Q: The target is a bacterial protein annotated as "Bacteriocin-protection, YdeI or OmpD-Associated", possibly a single domain of it, and the design is a 90-residue minibinder.

Target sequence: MAEPPSNSVHPRSRCEWRDWLESNHERAEGVWLITSKKATGEPRVEYDEAVEEALCFGWVDSKPAKLDERRSMLYFAPRKAKSGWSGPNKQRVERAIADGRMTPAGLAKVEAARADGSWEKLDGVEAMEVPGDLAEALARFPDAHRHFDAFPRSVRRGILEWIVQAKRPETRARRVEETARLASENRRANQWRP

Starting design: MTKREAALKLLDMQFSAFEERVTEAISTGELTPEVEKELSERAKNISGNVQRFLANVGNMDGEYEFYEEDDPSDEDFWRRRNYRYYGKYR

Computed backbone of the complex, before any changes:
């Protein structure tokens, strides 16, 4: 079996994960959450449970990693300022408030997001709205708008989210231009290129 | 939002919701074992947040930490998008 990272925890239940969050959620660094793979039959925390508990304390999941044939890892960290909120995570927050599992730490993150606009930041993406700067860029290249509209919904959504999530105007402008330029060649921006 | 403000706002919301749910269950006569379990869990959660409030009595004017980061690389963004796709929504 592989040696897990020193910054990791392997709770056997939702309750153990929540207890860890209770004691550790004010730290700056995240943690690797280790879970046994379903096929092993070992006690495990389910993904939805893990994310819901993390949100109760103002934390969010991010990147997965392999540990070995029997265990996987998912990185959880304090939610960063001004990060956008997905529809599913908004629903998880609503459930956590309604059933009472939300804590003050989690509520503070939600209220900060409402105050700075990041709570609504991804709503246009969920509605598949093309922002004005992207529409202008698509119009500047032959066939770019036509090709972009023909991409599968998941591809378009991913590109829109990628653009919206840029914090710096320079980063946003680069992503907008790249999207339009590649679309003119019927190519998709925001693709993994190992 | 200070720790005091977050705790008091949350407790107010939870207490109001609990009262409404109890009132509804009594008035409709639908106090099933499932509803009893739900109400019991809500009461435990309220008690937990009261204890969290009391644990912060000496530090109530502080705020929870909010961390910023630079824009993620395209690789990091792609990994987050793909994981969300396979692990449902963020």
């Amino acid at each position: 079996m592989a040696e897990p990272p020193s910054n990791s925890v392997h709770p056997r239940s939702r309750c153990e994960w929540r207890d860890w969050l209770e004691s550790n959620h004010e730290r700056a660094e995240g943690v690797w959450l280790i879970t046994s793979k379903k096929a092993t039959g070992e006690p495990r925390v389910e993904y939805d449970e893990a994310v819901e508990e993390a949100l109760c304390f103002g934390w969010v999941d991010s990147k997965p990693a392999k540990l070995d044939e029997r265990r996987s890892m998912l990185y959880f960290a304090p939610r960063k300022a001004k990060s956008g909120w997905s529809g599913p995570n908004k629903q998880r927050v609503e459930r956590a408030i309604a059933d009472g599992r939300m804590t003050p730490a989690g509520l503070a993150k939600v209220e900060a997001a409402r105050a700075d606009g990041s709570w609504e930041k991804l709503d246009g993406v969920e509605a598949m709205e093309v922002p004005g700067d992207l529409a202008e860029a698509l119009a500047r290249f032959p066939d770019a708008h036509r090709h972009f509209d023909a991409f599968p919904r998941s591809v378009r959504r991913g590109i829109l989210e990628w653009i919206v999530q840029a914090k710096r105007p320079e980063t946003r402008a680069r992503r907008v231009e790249e999207t339009a330029r590649l679309a003119s060649e019927n190519r998709r921006a925001n693709q993994w290129r190992p | 939002m200070t720790k005091r403000e977050a705790a008091l706002k949350l407790l107010d919301m939870q207490f109001s919701a609990f009262e409404e749910r109890v009132t509804e269950a009594i008035s409709t006569g639908e106090l099933t074992p499932e509803v009893e379990k739900e109400l019991s869990e809500r009461a435990k959660n309220i008690s937990g947040n009261v204890q969290r409030f009391l644990a912060n009595v000496g530090n109530m004017d502080g705020e929870y930490e909010f961390y910023e980061e630079d824009d993620p690389s395209d690789e990091d963004f792609w990994r987050r998008r793909n994981y969300r796709y396979y692990g449902k929504y963020r």

How does the design sit on the target?

A: All structures and outcomes here come from computation, not experiment. The binder's first two helices lie against the target's stretch from Ile97 to Glu111. A long binder loop then passes the target's Ala81 and Lys167, and the third helix rests by the target helix bearing Trp162, reaching across to the strand at Pro64. Each mutant is compared with the reference, the best design so far.

Q: Binder Leu10, in the first helix, nestles against the target's Met102, Thr103, Pro104 and Leu107. How would binding shift with proline in place of Leu10?

A: It would likely weaken greatly, and no reliable bound arrangement emerges. Proline probably both disrupts the helix and removes leucine's hydrophobic packing.

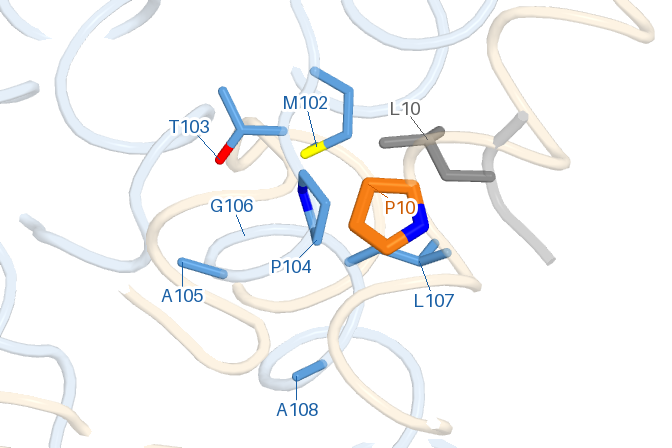
Proline (orange) in place of Leu10 (gray), overlaid on the reference pose, with target residues Met102 to Ala108 in blue. Dashes in these pictures mark polar contacts in a single prediction; some don't hold up in repeat predictions, and the text doesn't count them.

Q: Binder Trp78, in the third helix, lies against the target's Gln191 and Trp192. Good or bad for binding: tyrosine in place of Trp78?

A: Neither, by prediction, so tryptophan stays. Tyrosine keeps those contacts and adds the target's Asn190, suggesting that another aromatic ring can serve here.

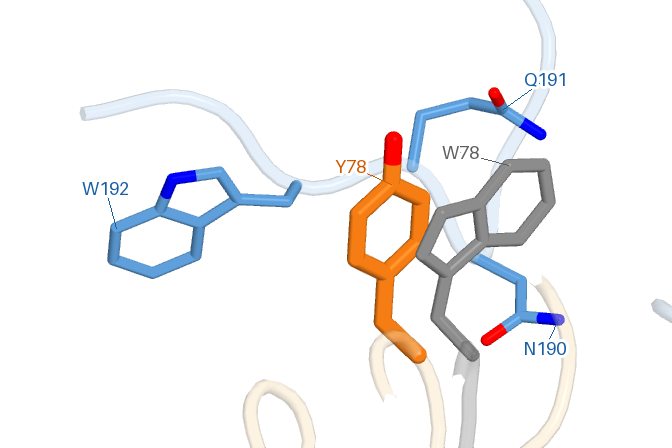
Tyrosine in place of Trp78, with target Asn190, Gln191 and Trp192.

Q: Binder Lys3, in the first helix, forms a salt bridge with the target's Glu26. What is the expected outcome of asparagine in place of Lys3?

A: Probably much diminished binding. The short, neutral asparagine finds no lasting partner, the binder shifts, and its distant Asp74 loses hold of the target's Trp162. The charge pair may help position the whole binder.

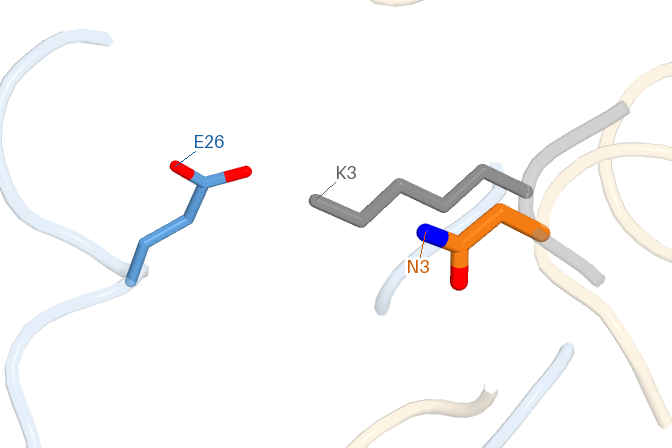
Asparagine in place of Lys3, with target Glu26.

Q: Binder Tyr85, in the third helix, only grazes the target's Ser154. Is phenylalanine in place of Tyr85 affinity-enhancing, affinity-reducing or neutral?

A: Neutral, as modelled, and it is not kept. Phenylalanine meets the target's Pro64, but contacts lapse elsewhere, including binder Tyr83 with target Leu74, so gains and losses may cancel.

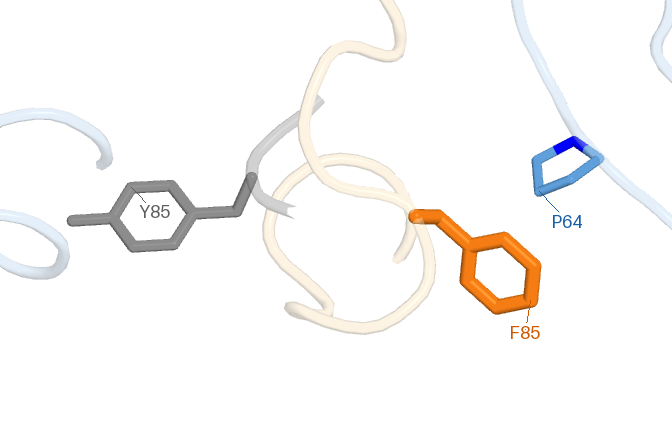
Phenylalanine in place of Tyr85, with target Pro64 and the earlier binder overlaid on the new pose.

Q: Binder Ala7, in the first helix, touches the target's Pro104. Is a mutant with tryptophan in place of Ala7 likely to gain or lose affinity?

A: Likely neither; predicted affinity holds, and alanine stays. Tryptophan still touches only that proline, while some hydrogen bonds rearrange elsewhere. The extra bulk apparently finds little to fill.

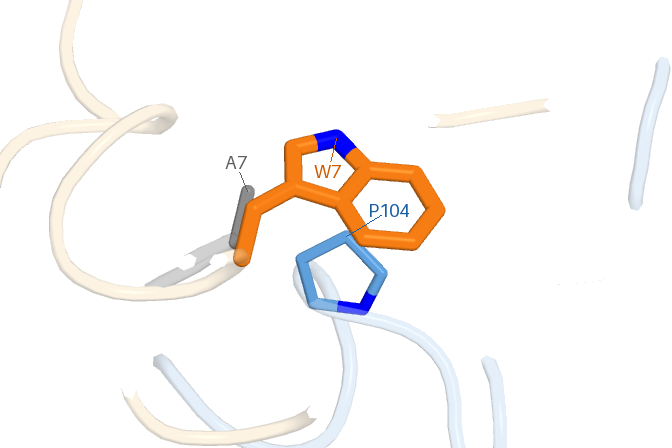
Tryptophan in place of Ala7, with target Pro104.

Q: Binder Tyr64, in the long loop, covers the target's Pro104, Ala105 and Ala108. How would binding shift with serine in place of Tyr64?

A: It would likely weaken sharply, and the mutant cannot be placed on the target with confidence. Serine is presumably too small and polar to cover this nonpolar helical surface.

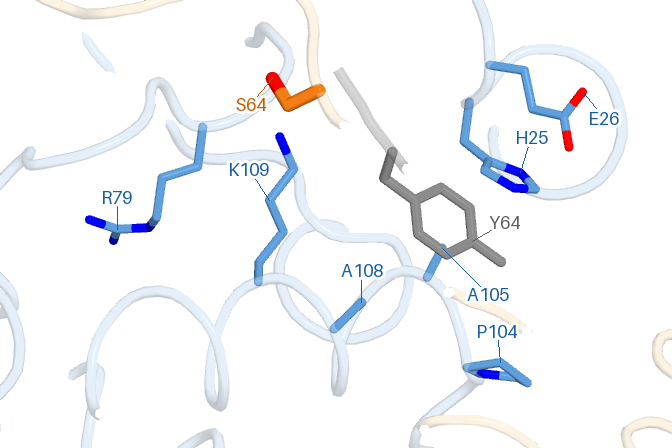
Serine in place of Tyr64, with target residues including Glu26, Pro104, Ala105 and Ala108.

Q: Binder Ala17, in the first helix, has no consistent target contact, while Phe66 in the binder's loop leans on the target's Ala81, Lys109 and Ala112. Good or bad: leucine in place of Ala17 together with aspartate in place of Phe66?

A: Good, by prediction, and this mutant becomes the reference. Leucine reaches the target's Ile97 and Ala98, while aspartate stays against Ala81 and forms a salt bridge with Lys109. The binder shifts, bringing its Leu10 and Gln14 onto target Ile97 too. Both hydrophobic packing and charge pairing could help, but their contributions cannot be separated.

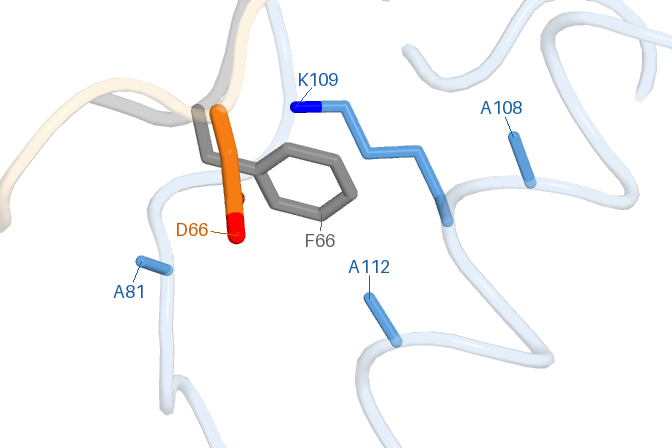
Aspartate in place of Phe66, with target Ala81, Ala108, Lys109 and Ala112.

Q: In this reference, binder Tyr85 rests on the target's Trp192. What is the expected outcome of leucine in place of Tyr85?

A: Probably unchanged binding, so the reference stands. Leucine makes no persistent contact, the pose shifts, and binder Arg81 pairs with target Glu161. The tyrosine's packing seems dispensable.

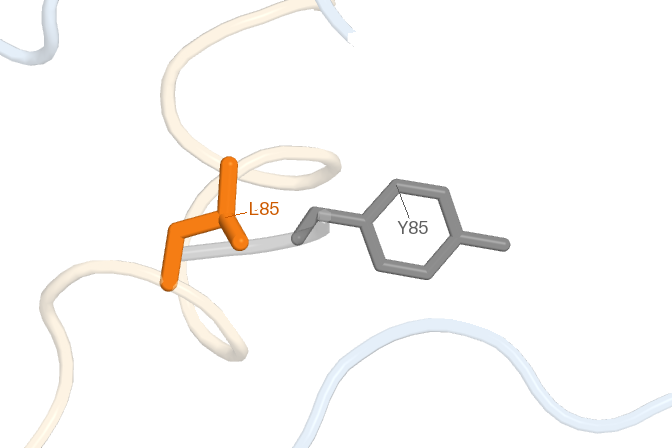
Leucine in place of Tyr85, with the earlier binder overlaid on the new pose and no target residue near enough to show.

Q: Binder Lys88, in the tail, pairs with target Asp48 in the starting design but has no stable partner in the reference. Is tyrosine in place of Lys88 affinity-enhancing, affinity-reducing or neutral?

A: Affinity-enhancing, as computed, and it is carried into the new reference. The ring settles against the target's Tyr47, and the binder shifts, forming salt bridges from its Glu68 and Asp70 to the target's Lys82 and Arg168, respectively. The gain may come from aromatic packing, the repositioning, or both.

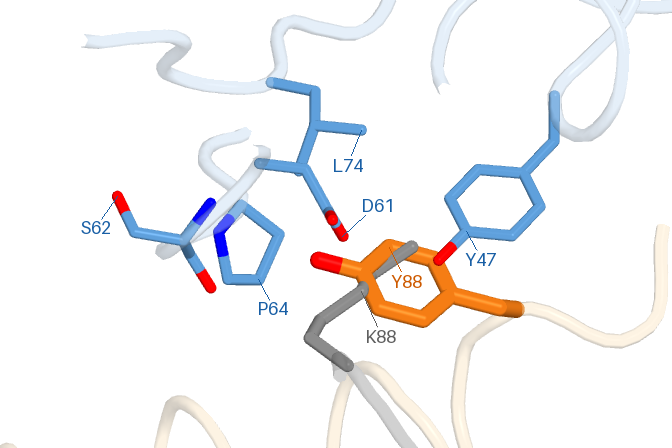
Tyrosine in place of Lys88, with target residues including Tyr47 and Pro64 and the earlier binder overlaid on the new pose.

Q: Binder Tyr83, in the third helix, sits against the target's strand residues Pro64 and Leu74. Is arginine in place of Tyr83 likely to gain or lose affinity?

A: Likely neither; modelled affinity holds, and tyrosine stays. Arginine keeps that packing, hydrogen-bonds to the target's Tyr47 and Ser62 backbone, and forms a salt bridge with its Asp61. The contacts alone do not explain the tie, though the cost of stripping water from polar groups may offset them.

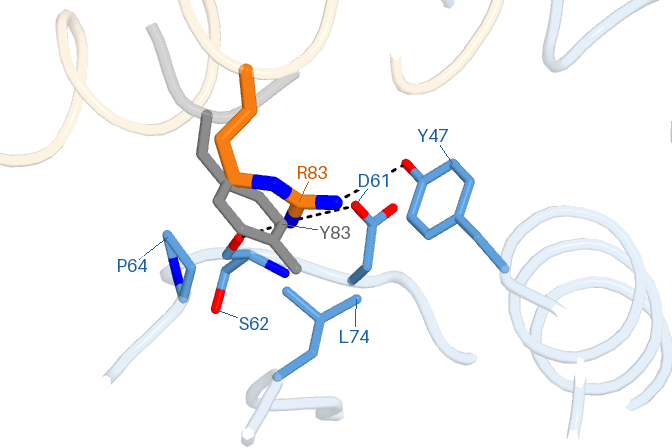
Arginine in place of Tyr83, with target Tyr47, Asp61, Ser62, Pro64 and Leu74.

Q: Binder Arg81, also in the third helix, lies over the target's Gly158. How would binding shift with tyrosine in place of Arg81?

A: It is predicted to strengthen, making this mutant the reference. Tyrosine covers the target's Gly158 and Glu161 and hydrogen-bonds to its Arg157, while binder Trp78 gains contact with target Gly158 and Trp162. Glycine leaves an open patch on a helix, which plausibly suits a flat ring.

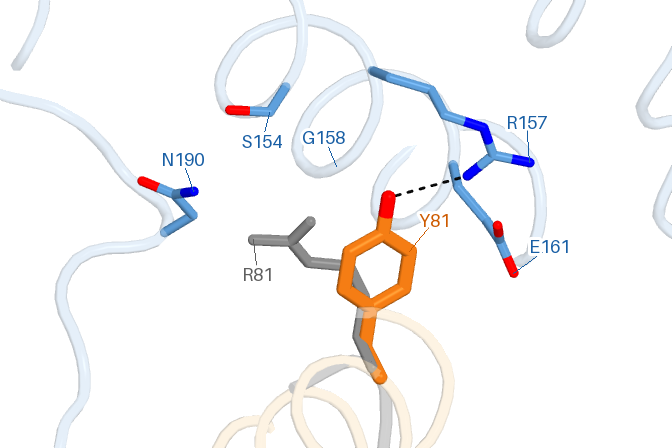
Tyrosine in place of Arg81, with target residues including Arg157, Gly158 and Glu161.

Q: Binder Tyr64 now touches the target's Glu26 as well as Pro104, Ala105 and Ala108. Good or bad: isoleucine in place of Tyr64?

A: Very bad, by prediction. Isoleucine retains the target's alanines but misses Glu26 and Pro104. Taken with the serine mutant, this suggests the site needs the ring's breadth and reach, beyond hydrophobicity alone.

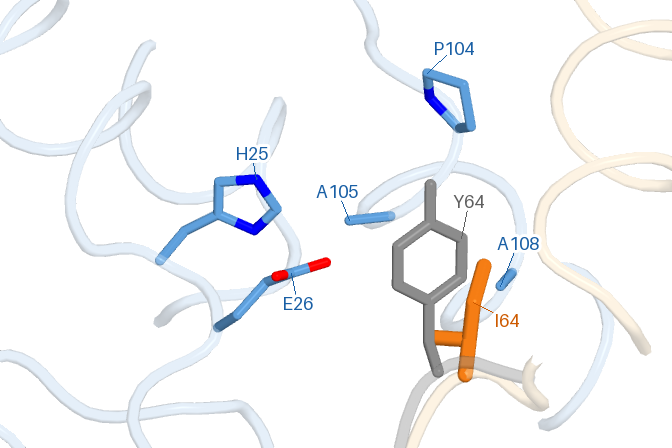
Isoleucine in place of Tyr64, with target His25, Glu26, Pro104, Ala105 and Ala108.

Q: Binder Asp71, in the long loop, tucks against the target's Ala166, Lys167 and Thr171, hydrogen-bonding to that threonine and the backbone of Lys167 and Arg168. What is the expected outcome of glycine in place of Asp71?

A: Probably greatly diminished binding. Glycine merely brushes target Lys167, and binder Tyr81 loses target Arg157 and Glu161. Aspartate likely anchors the loop near the start of a target helix, whereas glycine has no side chain to accept hydrogen bonds and adds flexibility.

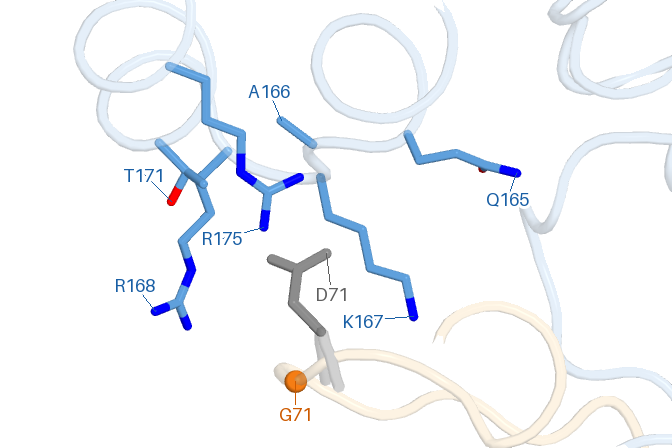
Glycine in place of Asp71, with target residues including Ala166, Lys167, Arg168 and Thr171.

Q: Binder Tyr85 now lies along the target's Arg157. Is asparagine in place of Tyr85 affinity-enhancing, affinity-reducing or neutral?

A: Neutral, as predicted, so the reference stands. Asparagine has no steady partner, again suggesting that this position contributes little. Binder Tyr81 also loses its hydrogen bond to target Arg157, so that bond may be dispensable, or offset by new ones such as binder Asn82 to target Asn190.

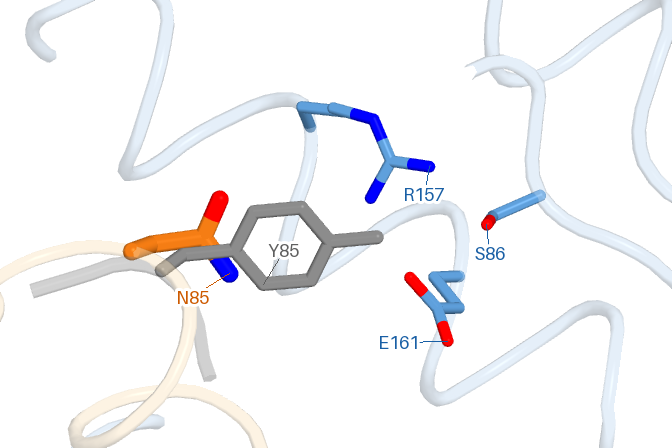
Asparagine in place of Tyr85, with target Ser86, Arg157 and Glu161.

Q: Binder Arg84, in the third helix, forms a salt bridge with the target's Asp61 and hydrogen-bonds to its backbone. Is isoleucine in place of Arg84 likely to gain or lose affinity?

A: It is expected to lose a great deal. Isoleucine lies against the target's Ser62, Lys63 and Pro64 instead, the pose shifts, and the binder's loop loses contacts, including its Asp70 salt bridge to target Arg168. Nonpolar packing apparently cannot replace this charged anchor.

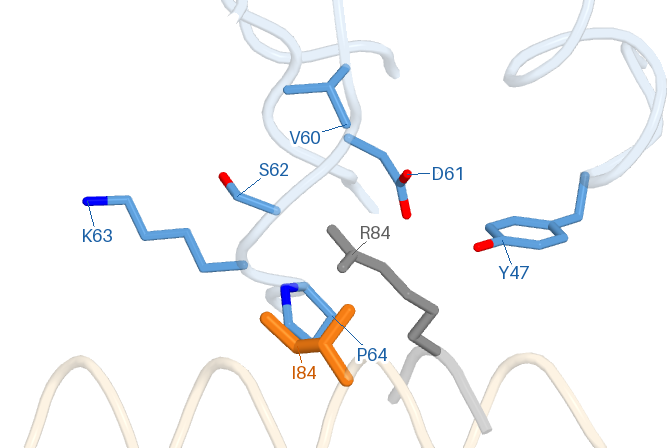
Isoleucine in place of Arg84, with target Tyr47 and Val60 to Pro64.

Q: Which design is best overall?

A: The one with leucine in place of Ala17, aspartate in place of Phe66, tyrosine in place of Arg81 and tyrosine in place of Lys88. Its predicted binding is far better than the starting design's, and its interface is modelled with confidence.

Final design: MTKREAALKLLDMQFSLFEERVTEAISTGELTPEVEKELSERAKNISGNVQRFLANVGNMDGEYEDYEEDDPSDEDFWRRYNYRYYGYYR

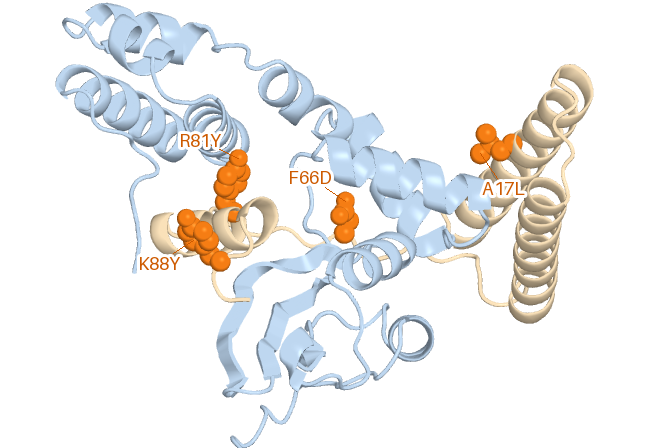
The whole final complex, with the target pale blue, the binder pale orange and side chains that differ from the start as orange spheres.

Q: What does this target want from a binder?

A: Around the target's Pro104, the predictions favor a helix-compatible hydrophobic residue at binder position 10 and a broad aromatic ring at 64. They also favor polar anchors: binder Lys3 for target Glu26, binder Arg84 for target Asp61, and binder Asp71 for the target backbone at Lys167 and Arg168.

On the binder, Leu17 and Asp66 are favored as a pair, as is Tyr81 individually, lying over target Gly158. Tyrosine is also preferred at binder position 88, although it keeps no steady contact in the final model, leaving its role uncertain. Binder positions 7, 78, 83 and especially 85 tolerate the alternatives tried without benefit, so extra contacts alone promise little. The predictions argue against proline at position 10, smaller side chains at 64, and trading the charged anchors for neutral residues.